The antibody Fv covered a largely helical surface of a Planctomycete-type cytochrome c domain-containing protein from Nonlabens. One side of that surface was polar and rich in acidic and amide side chains, while the other offered leucines and an isoleucine to pack against. All structures and outcomes here came from computation, and no affinity was measured.

Target sequence, possibly a single domain of the protein: MLISCTSTSPDDLVDNTPITTTIKYATDVFPIVESQCLSCHNDNFSSGNNSYSTYAQFRDATENGNVIDRITRNVGDPLLMPQGGQLPQNSIDIILQWQLDGYLEN

Starting design: VH: QVQLVQSGAEVKKPGSSVKVSCKASGGTFSTKVISWVRQAPGQGLEWMGGILPISGRTNYAQKFQGRVTITADESTSTAYMELSSLRSEDTAVYYCARRVKDDDGPGMDVWGQGTTVTVSS VL: QSVLTQPPSVSEAPRQRVTISCSGSSSDVSLELVNWYQQLPGKAPKLLIYYDDKRASGVSDRFSGSKSGTSASLAISGLQSEDEADYYCAAPGNSDNPQVFGGGTQLTVL

A model of the two together, with the target as the first chain:
């Protein structure tokens, strides 16, 4: 089950080239939410209204809530999310672009 | 309290450029998109573009691509919209706007007071 | 030329109910996320309704949003003279135009 001896470098995923495709929730954002957020933001998480199980919930948390603020904080900040460490830069960039692209679902 | 305060009215000649500022006070600046919307006299609202200040990423309406540049300065909490190669049909009121966090009012947004730009010979 | 079509004007008597429609093309029928704005004369727009049917903070329950088939509607009940304004729907578009406004509807209360 453990991954190979090759590393995925954040620099390989966060180049200086801007994202040029329209970002969609179902194909681009949800895999990030599922793998990185739902373990901490299911119905049992304690702060605020913070289940991210659906498109509508995550859209609302991003547009009107704190998602962008929490994922972009510096390492060591107690409000940084995920608490286990900052998301890979490419995952952050996808969520930022999704906001700019109008939160498209599909 | 969350406010957006814009720079004052401008009168410009065709072919020139205008740069409108939008200073935010209160609330979150860097992590919400700041949008620019214009309204020509007697006309409807027209989205021009937006910026997410923390990344500097922008998105522009196709109509304005190549003529509009939107920037933000996090240290002063100020966004800017520059429109170049002005024409008489660019005469309008220009607004900045952004969404407010739910803590400050669910489903609220805040708009600047508007900046009138007049393009005339 | 707006891709969201609204009637240019509507009118109704005080204390009555009016609806304002907003319809788009088939490719733009992601009207699930429709916002409605009120613009009083000389003022910046104010958000009334977001996400199709949710009232923004501080907005009277006389205002409601709904969808029916391929269009969205803003309903205003108990009309008052201060409701005279222009009303705009807005919805997500595509990557070329992520935010689309309707052409606007001028409401007159007679």
């Amino acid at each position: 089950m453990l991954i190979s001896c090759t590393s995925t470098s954040p620099d390989d995923l966060v180049d200086n080239t801007p994202i040029t495709t329209t970002i969609k929730y179902a194909t681009d954002v949800f895999p990030i939410v599922e793998s990185q957020c739902l373990s901490c933001h299911n119905d049992n998480f304690s702060s605020g209204n913070n289940s991210y199980s659906t498109y509508a919930q995550f859209r609302d948390a991003t547009e009107n809530g704190n998602v962008i603020d929490r994922i972009t904080r510096n390492v060591g900040d107690p409000l940084l999310m995920p608490q286990g460490g900052q998301l890979p830069q490419n995952s952050i960039d996808i969520i930022l672009q999704w906001q700019l692209d109008g939160y498209l679902e599909n | 309290q969350v406010q957006l305060v814009q720079s004052g009215a401008e009168v410009k000649k065709p072919g020139s450029s205008v740069k409108v500022s939008c200073k935010a006070s209160g609330g979150t600046f860097s992590t919400k998109v700041i949008s620019w919307v214009r309204q020509a006299p007697g006309q409807g609202l027209e989205w021009m573009g937006g910026i997410l200040p923390i990344s500097g990423r922008t998105n522009y309406a196709q109509k304005f691509q190549g003529r509009v540049t939107i920037t933000a300065d996090e240290s002063t909490s100020t966004a800017y919209m520059e429109l170049s190669s002005l024409r008489s049909e660019d005469t309008a009121v220009y607004y900045c706007a952004r969404r407010v966090k739910d803590d400050d009012g669910p489903g609220m947004d805040v708009w600047g007071q508007g900046t009138t730009v007049t393009v005339s010979s | 030329q707006s891709v969201l079509t609204q009637p240019p004007s509507v009118s109704e008597a005080p204390r009555q109910r009016v609806t304002i429609s907003c319809s788009g093309s088939s490719s733009d029928v992601s009207l699930e996320l429709v916002n409605w704005y009120q613009q009083l004369p000389g003022k910046a727009p104010k958000l009334l309704i977001y996400y199709d049917d949710k009232r923004a903070s501080g907005v009277s329950d006389r205002f409601s949003g709904s969808k029916s088939g391929t269009s969205a509607s803003l309903a205003i009940s108990g009309l008052q003279s201060e409701d005279e304004a222009d009303y705009y729907c807005a919805a997500p578009g595509n990557s070329d135009n992520p935010q689309v406004f309707g052409g606007g509807t001028q409401l007159t209360v007679l």

Numbering runs sequentially along each chain. H: and L: mark the binder's heavy and light chains, and residues without a prefix belong to the target.

In the starting model, H:R99 of CDR-H3 and L:Y51 of CDR-L2 converged on E63 and N64, with L:L33 nearby against Y55 and R59. H:K32 hydrogen-bonded to the backbone of T62, E63 and G65. On the more hydrophobic side, H:V33 and H:L52 met L100. Each mutant was compared with its parent, the best design up to that point.

Against the starting design, H:R99K ranked lower for predicted binding. The arginine had packed on E63 and N64, forming a salt bridge with the former and a hydrogen bond with the latter. With lysine, the complex could not be modelled reliably. Lysine keeps the charge, so the reach and broad hydrogen-bonding edge of the guanidinium group probably mattered too.

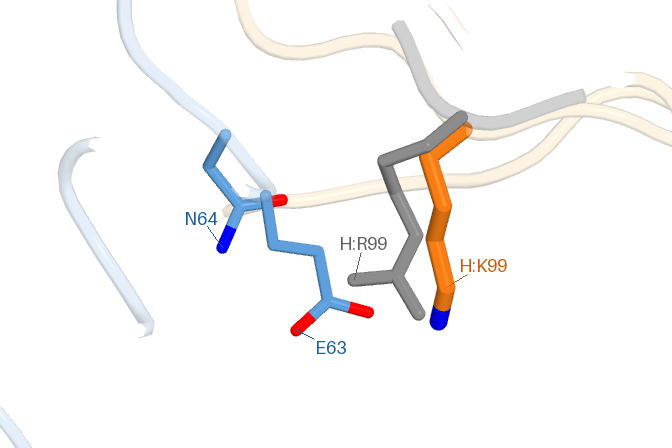
H:R99K beside E63 and N64, with the old side chain in gray, the new one in orange and target residues in blue. These views use one predicted model apiece and draw its polar contacts as dashes; only those that persist from model to model count as bonds in the text.

For L:A56M, in CDR-L2, the prediction came out better than for the parent. Neither alanine nor methionine made steady contact with the target. Elsewhere, H:R57 lost its packing and salt bridge with D93, and H:K101 lost its hydrogen bond to N66. The contacts did not explain the gain, but this mutant became the parent.

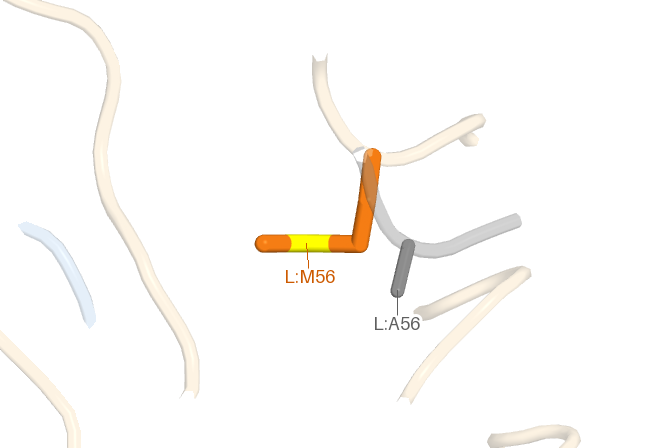
L:A56M, with no target residue near enough to be drawn.

Modelled together, H:R57T/L:Q99R appeared to leave binding about unchanged. In CDR-H2, the arginine's hydrogen bond to Q97 gave way to a threonine that only grazed Q97 and L100. The new arginine in CDR-L3 brushed G102, where glutamine had made no lasting contact. H:N59 traded its hydrogen bond to the L100 backbone for one to D101, and L:E32 came near the like-charged E105. These shifts may have been minor or may have cancelled out, and neither substitution was kept.

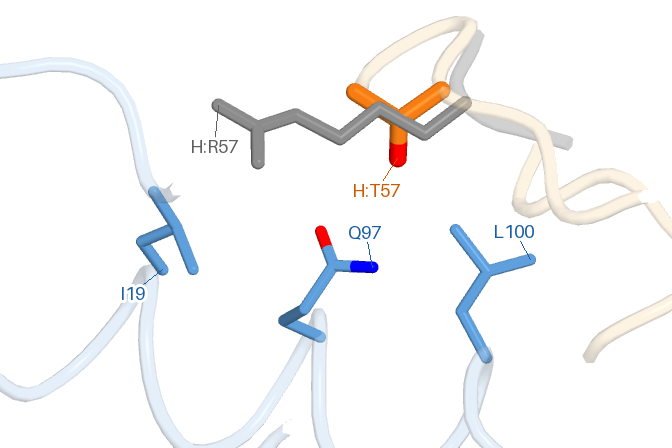
H:R57T with I19, Q97 and L100.

When H:V33I was introduced into the parent, predicted binding declined sharply. This CDR-H1 valine had rested against Q99 and L100, and the isoleucine mutant found no dependable placement. Since isoleucine adds only one carbon, the result suggested a snug fit with little spare room.

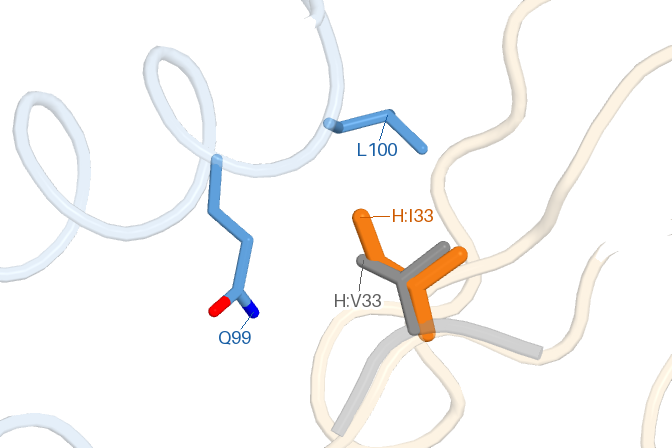
H:V33I with Q99 and L100.

Compared with the parent, L:L33F ranked far lower for predicted binding. The CDR-L1 leucine had lain against Y55 and R59, whereas phenylalanine left the binding mode uncertain. Both residues are hydrophobic, so the larger, flat ring was probably the wrong shape for the space.

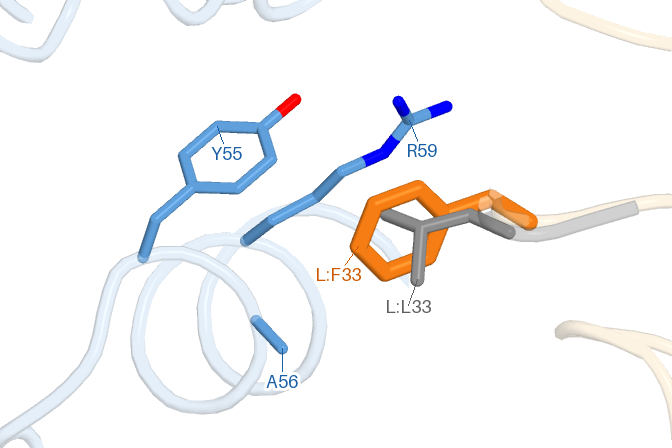
L:L33F with Y55, A56 and R59.

The computed outcome for H:R99F was far worse than for the parent. Phenylalanine could supply neither the salt bridge to E63 nor the hydrogen bond to N64, and no credible complex emerged. Nonpolar bulk seemed a poor match for this polar patch.

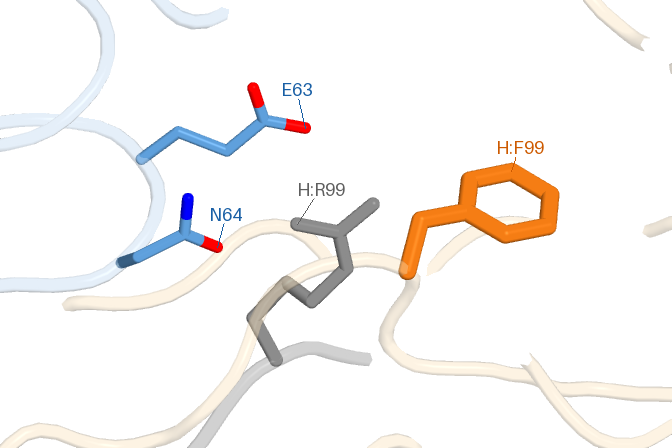
H:R99F laid onto the parent's pose, with E63 and N64.

In the model, H:T31W/H:G50A appeared to enhance binding greatly. The CDR-H1 threonine had packed on I68 and D69. Tryptophan instead lay against T72 and L96, and its backbone hydrogen-bonded to Q99. Position H:50, in CDR-H2, only skimmed L100 as either glycine or alanine. Around them, H:K32 gained packing on I68, H:L52 gained packing on L100, and L:Y51 formed a hydrogen bond to R59. H:K32 lost its bond to the G65 backbone, while H:I54 no longer packed on T72, nor L:S95 on T22.

A broad indole covering nonpolar surface was a plausible source of the gain, but neither substitution was tested alone, and the alanine might have helped by steadying the binder. Both were carried forward in the new parent.

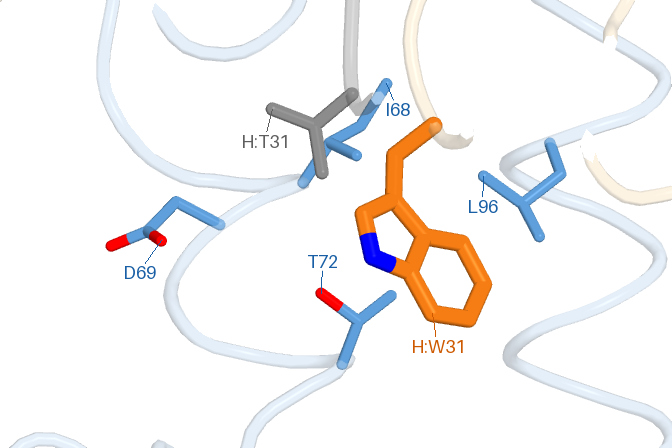
H:T31W with I68, D69, T72 and L96.

With L:L33H in place, predicted binding fell steeply. Leucine had packed on Y55 in this parent, and histidine reached A56 and R59 as well, while L:Y50 gained contact with N64. However, L:Y51 lost its packing and hydrogen bond with R59, and H:K32 lost its bond to the E63 backbone. The polar ring touched more of the target but seemed to unsettle useful interactions nearby.

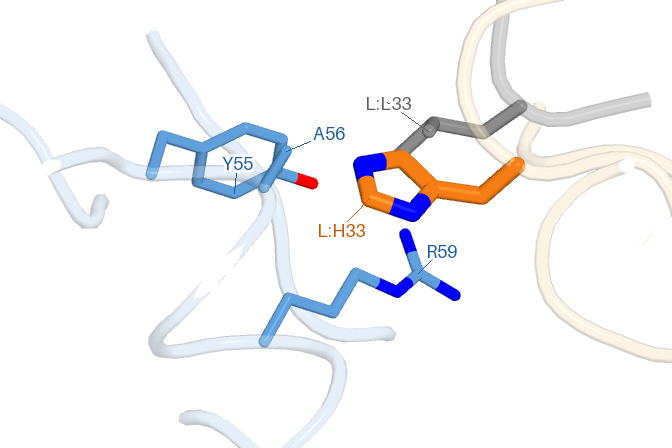
L:L33H with Y55, A56 and R59.

H:W31Y/H:K101L ranked far below the parent for predicted binding. The binder shifted, and tyrosine made only glancing contact with T6 and G84, away from the tryptophan's site on T72 and L96. In CDR-H3, lysine had packed on G65 and N66, but leucine held no steady contact. H:R99 also lost its packing and salt bridge with E63, and H:K32 its bond to that residue's backbone. The smaller ring, the lost charge or both could have been responsible.

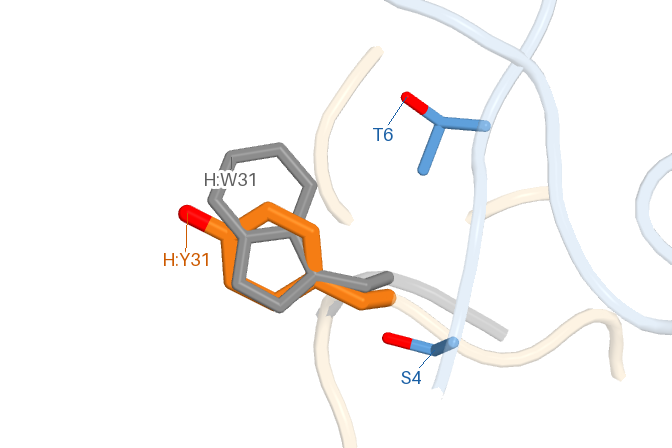
H:W31Y with S4 and T6, the parent binder laid onto the mutant's pose.

The prediction for H:K32R/L:Y50W was much worse than for the parent. H:K32 had bonded to the backbone of T62 and E63 and packed on I68, whereas the framework residue L:Y50 had only brushed D60 and N64. The mutant had no reliable pose. Both substitutions enlarged a side chain, so crowding was possible, but the loss could not be assigned to either one.

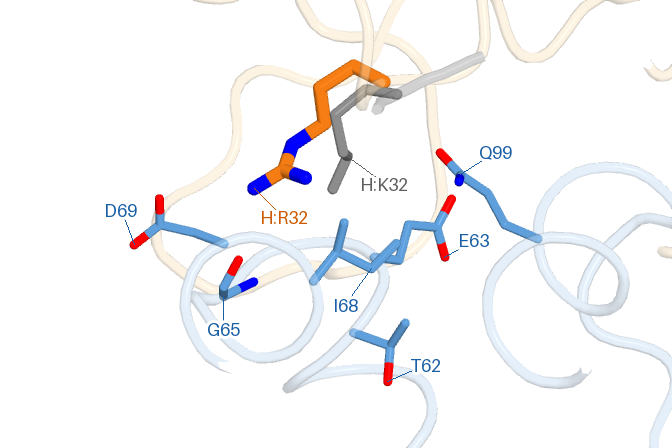
H:K32R laid onto the parent's pose, with T62, E63, G65, I68, D69 and Q99.

As modelled, L:L33Q appeared to impair binding severely. Leucine's packing on Y55 was replaced by no well-defined interface at all. Glutamine is close to leucine in size but polar. Taken with phenylalanine and histidine, it suggested that this position needed both aliphatic character and a compact shape.

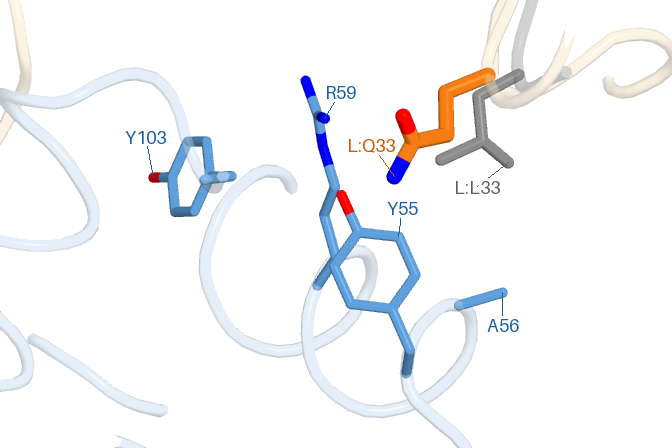
L:L33Q laid onto the parent's pose, with Y55, A56, R59 and Y103.

When H:R99T/L:P98A was introduced, expected binding dropped heavily. The pair removed the arginine that engaged E63 and N64 and the CDR-L3 proline that rested on G102, and the model settled on no convincing arrangement. Given the earlier H:R99 mutants, the short, neutral threonine could have accounted for this, leaving the alanine's effect unknown.

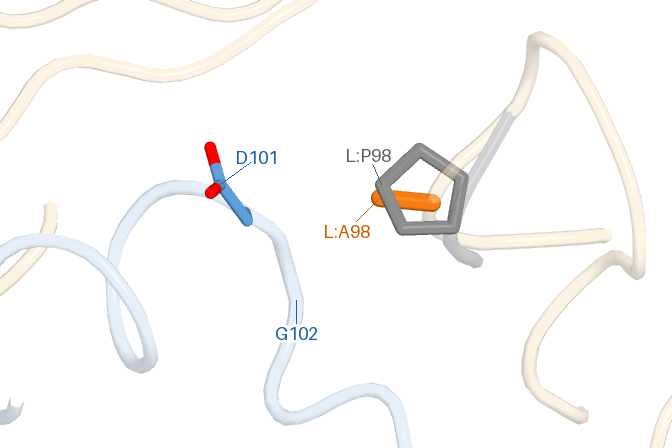
L:P98A laid onto the parent's pose, with D101 and G102.

Set against the parent, L:P98I ranked lower for predicted binding. Isoleucine did not keep the proline's contact with G102, and the binder moved. H:W31 left T72 and L96 for D69, and H:K32 came off I68, although H:N59 gained hydrogen bonds to Q97 and D101. Proline restricts the backbone, so it may have held the loop in a shape that seated the whole Fv.

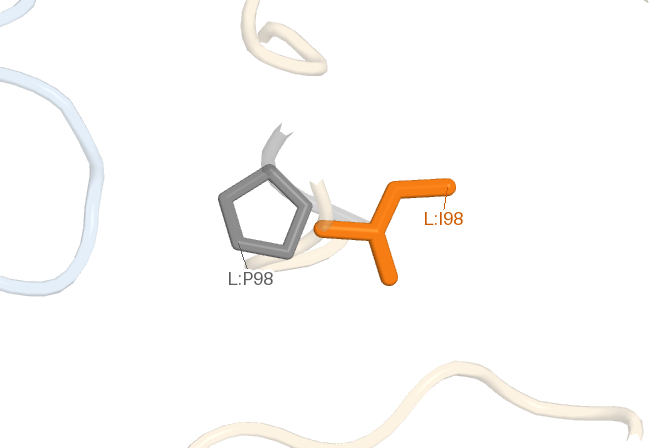
L:P98I with the parent binder laid onto the mutant's pose and no target residue close enough to show.

H:R57K and the parent were computed to be about equivalent. Arginine had packed on Q97 and hydrogen-bonded to both Q97 and the I19 backbone, while lysine made only light contact with I19, Q97 and L100. As in the mutant carrying threonine here, the arginine's bonds appeared dispensable. The parent was retained.

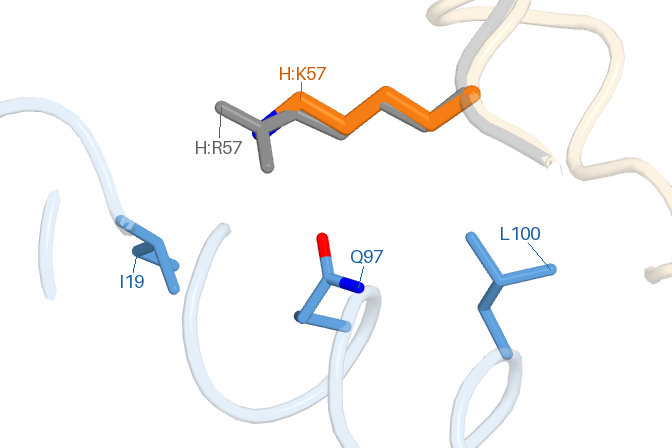
H:R57K with I19, Q97 and L100.

Modelling indicated that H:R99N greatly weakened binding. The arginine's hold on E63 and N64 was gone, and no trustworthy pose took its place. Asparagine can form hydrogen bonds but is short and uncharged. Across lysine, phenylalanine, threonine and asparagine, the likeliest reading was that this site needed arginine's charge, length and geometry together.

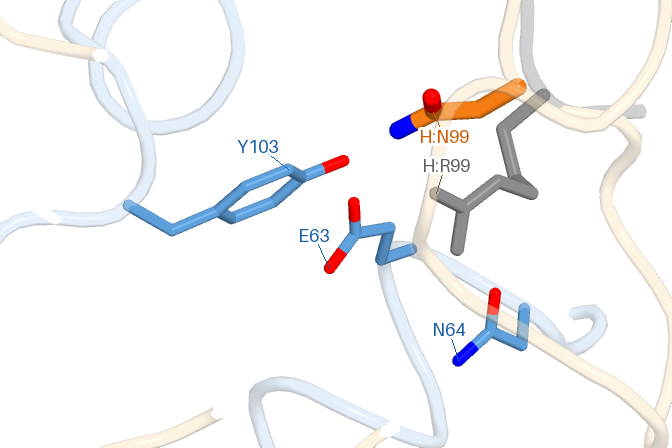
H:R99N laid onto the parent's pose, with E63, N64 and Y103.

On introducing L:Y51P/L:P98V, predicted binding declined by a wide margin. Tyrosine had hydrogen-bonded to R59 and E63 and packed on R59 and D60, but proline scarcely reached R59. Valine lost the contact with G102. The binder shifted, with H:W31 again moving from T72 and L96 to D69 and H:K32 leaving I68, while H:I54 regained T72 and H:K32 the G65 backbone. The resemblance to L:P98I suggested a role for the lost CDR-L3 proline, though removing the tyrosine probably cost something too.

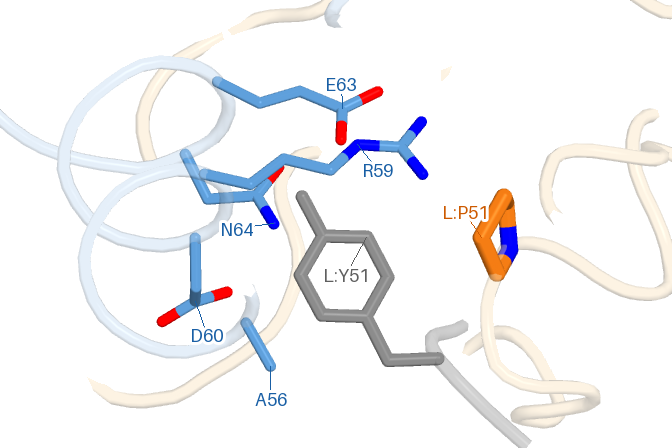
L:Y51P with A56, R59, D60, E63 and N64.

The best design overall carried H:T31W/H:G50A/L:A56M. It was predicted to bind far better than the starting design, and its interface was modelled with confidence.

Final design: VH: QVQLVQSGAEVKKPGSSVKVSCKASGGTFSWKVISWVRQAPGQGLEWMGAILPISGRTNYAQKFQGRVTITADESTSTAYMELSSLRSEDTAVYYCARRVKDDDGPGMDVWGQGTTVTVSS VL: QSVLTQPPSVSEAPRQRVTISCSGSSSDVSLELVNWYQQLPGKAPKLLIYYDDKRMSGVSDRFSGSKSGTSASLAISGLQSEDEADYYCAAPGNSDNPQVFGGGTQLTVL

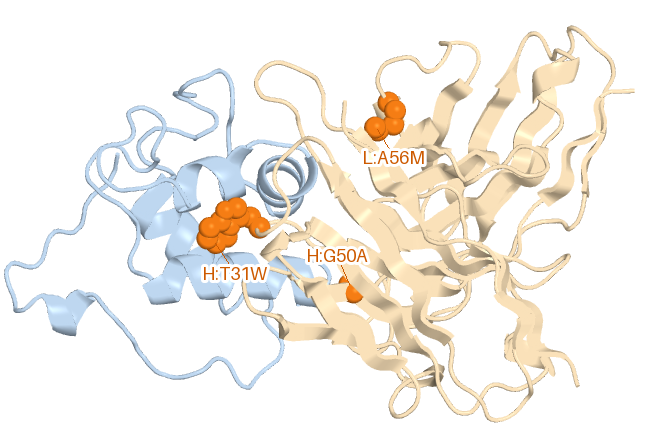
The whole final complex, with the target in pale blue, the binder in pale orange and side chains that differ from the start as orange spheres.

On the polar side of this target, the predictions favored arginine at H:99 to engage E63 and N64, and leucine at L:33 against Y55. They were also consistent with keeping L:Y51 on R59, D60 and E63, H:K32 on the T62 and E63 backbone, and H:K101 beside G65 and N66, though those were changed only in pairs. On the hydrophobic side, they favored a small valine at H:33 against Q99 and L100, and tryptophan at H:31 over T72 and L96, accompanied by H:A50. Proline at L:98 was preferred next to G102, and L:M56 helped for reasons the contacts did not reveal. H:57 appeared the most forgiving interface position tested. The changes to avoid, by these predictions, were replacing H:R99 even with lysine, enlarging H:V33, putting a ring or polar group at L:33, and exchanging L:P98 for a branched side chain.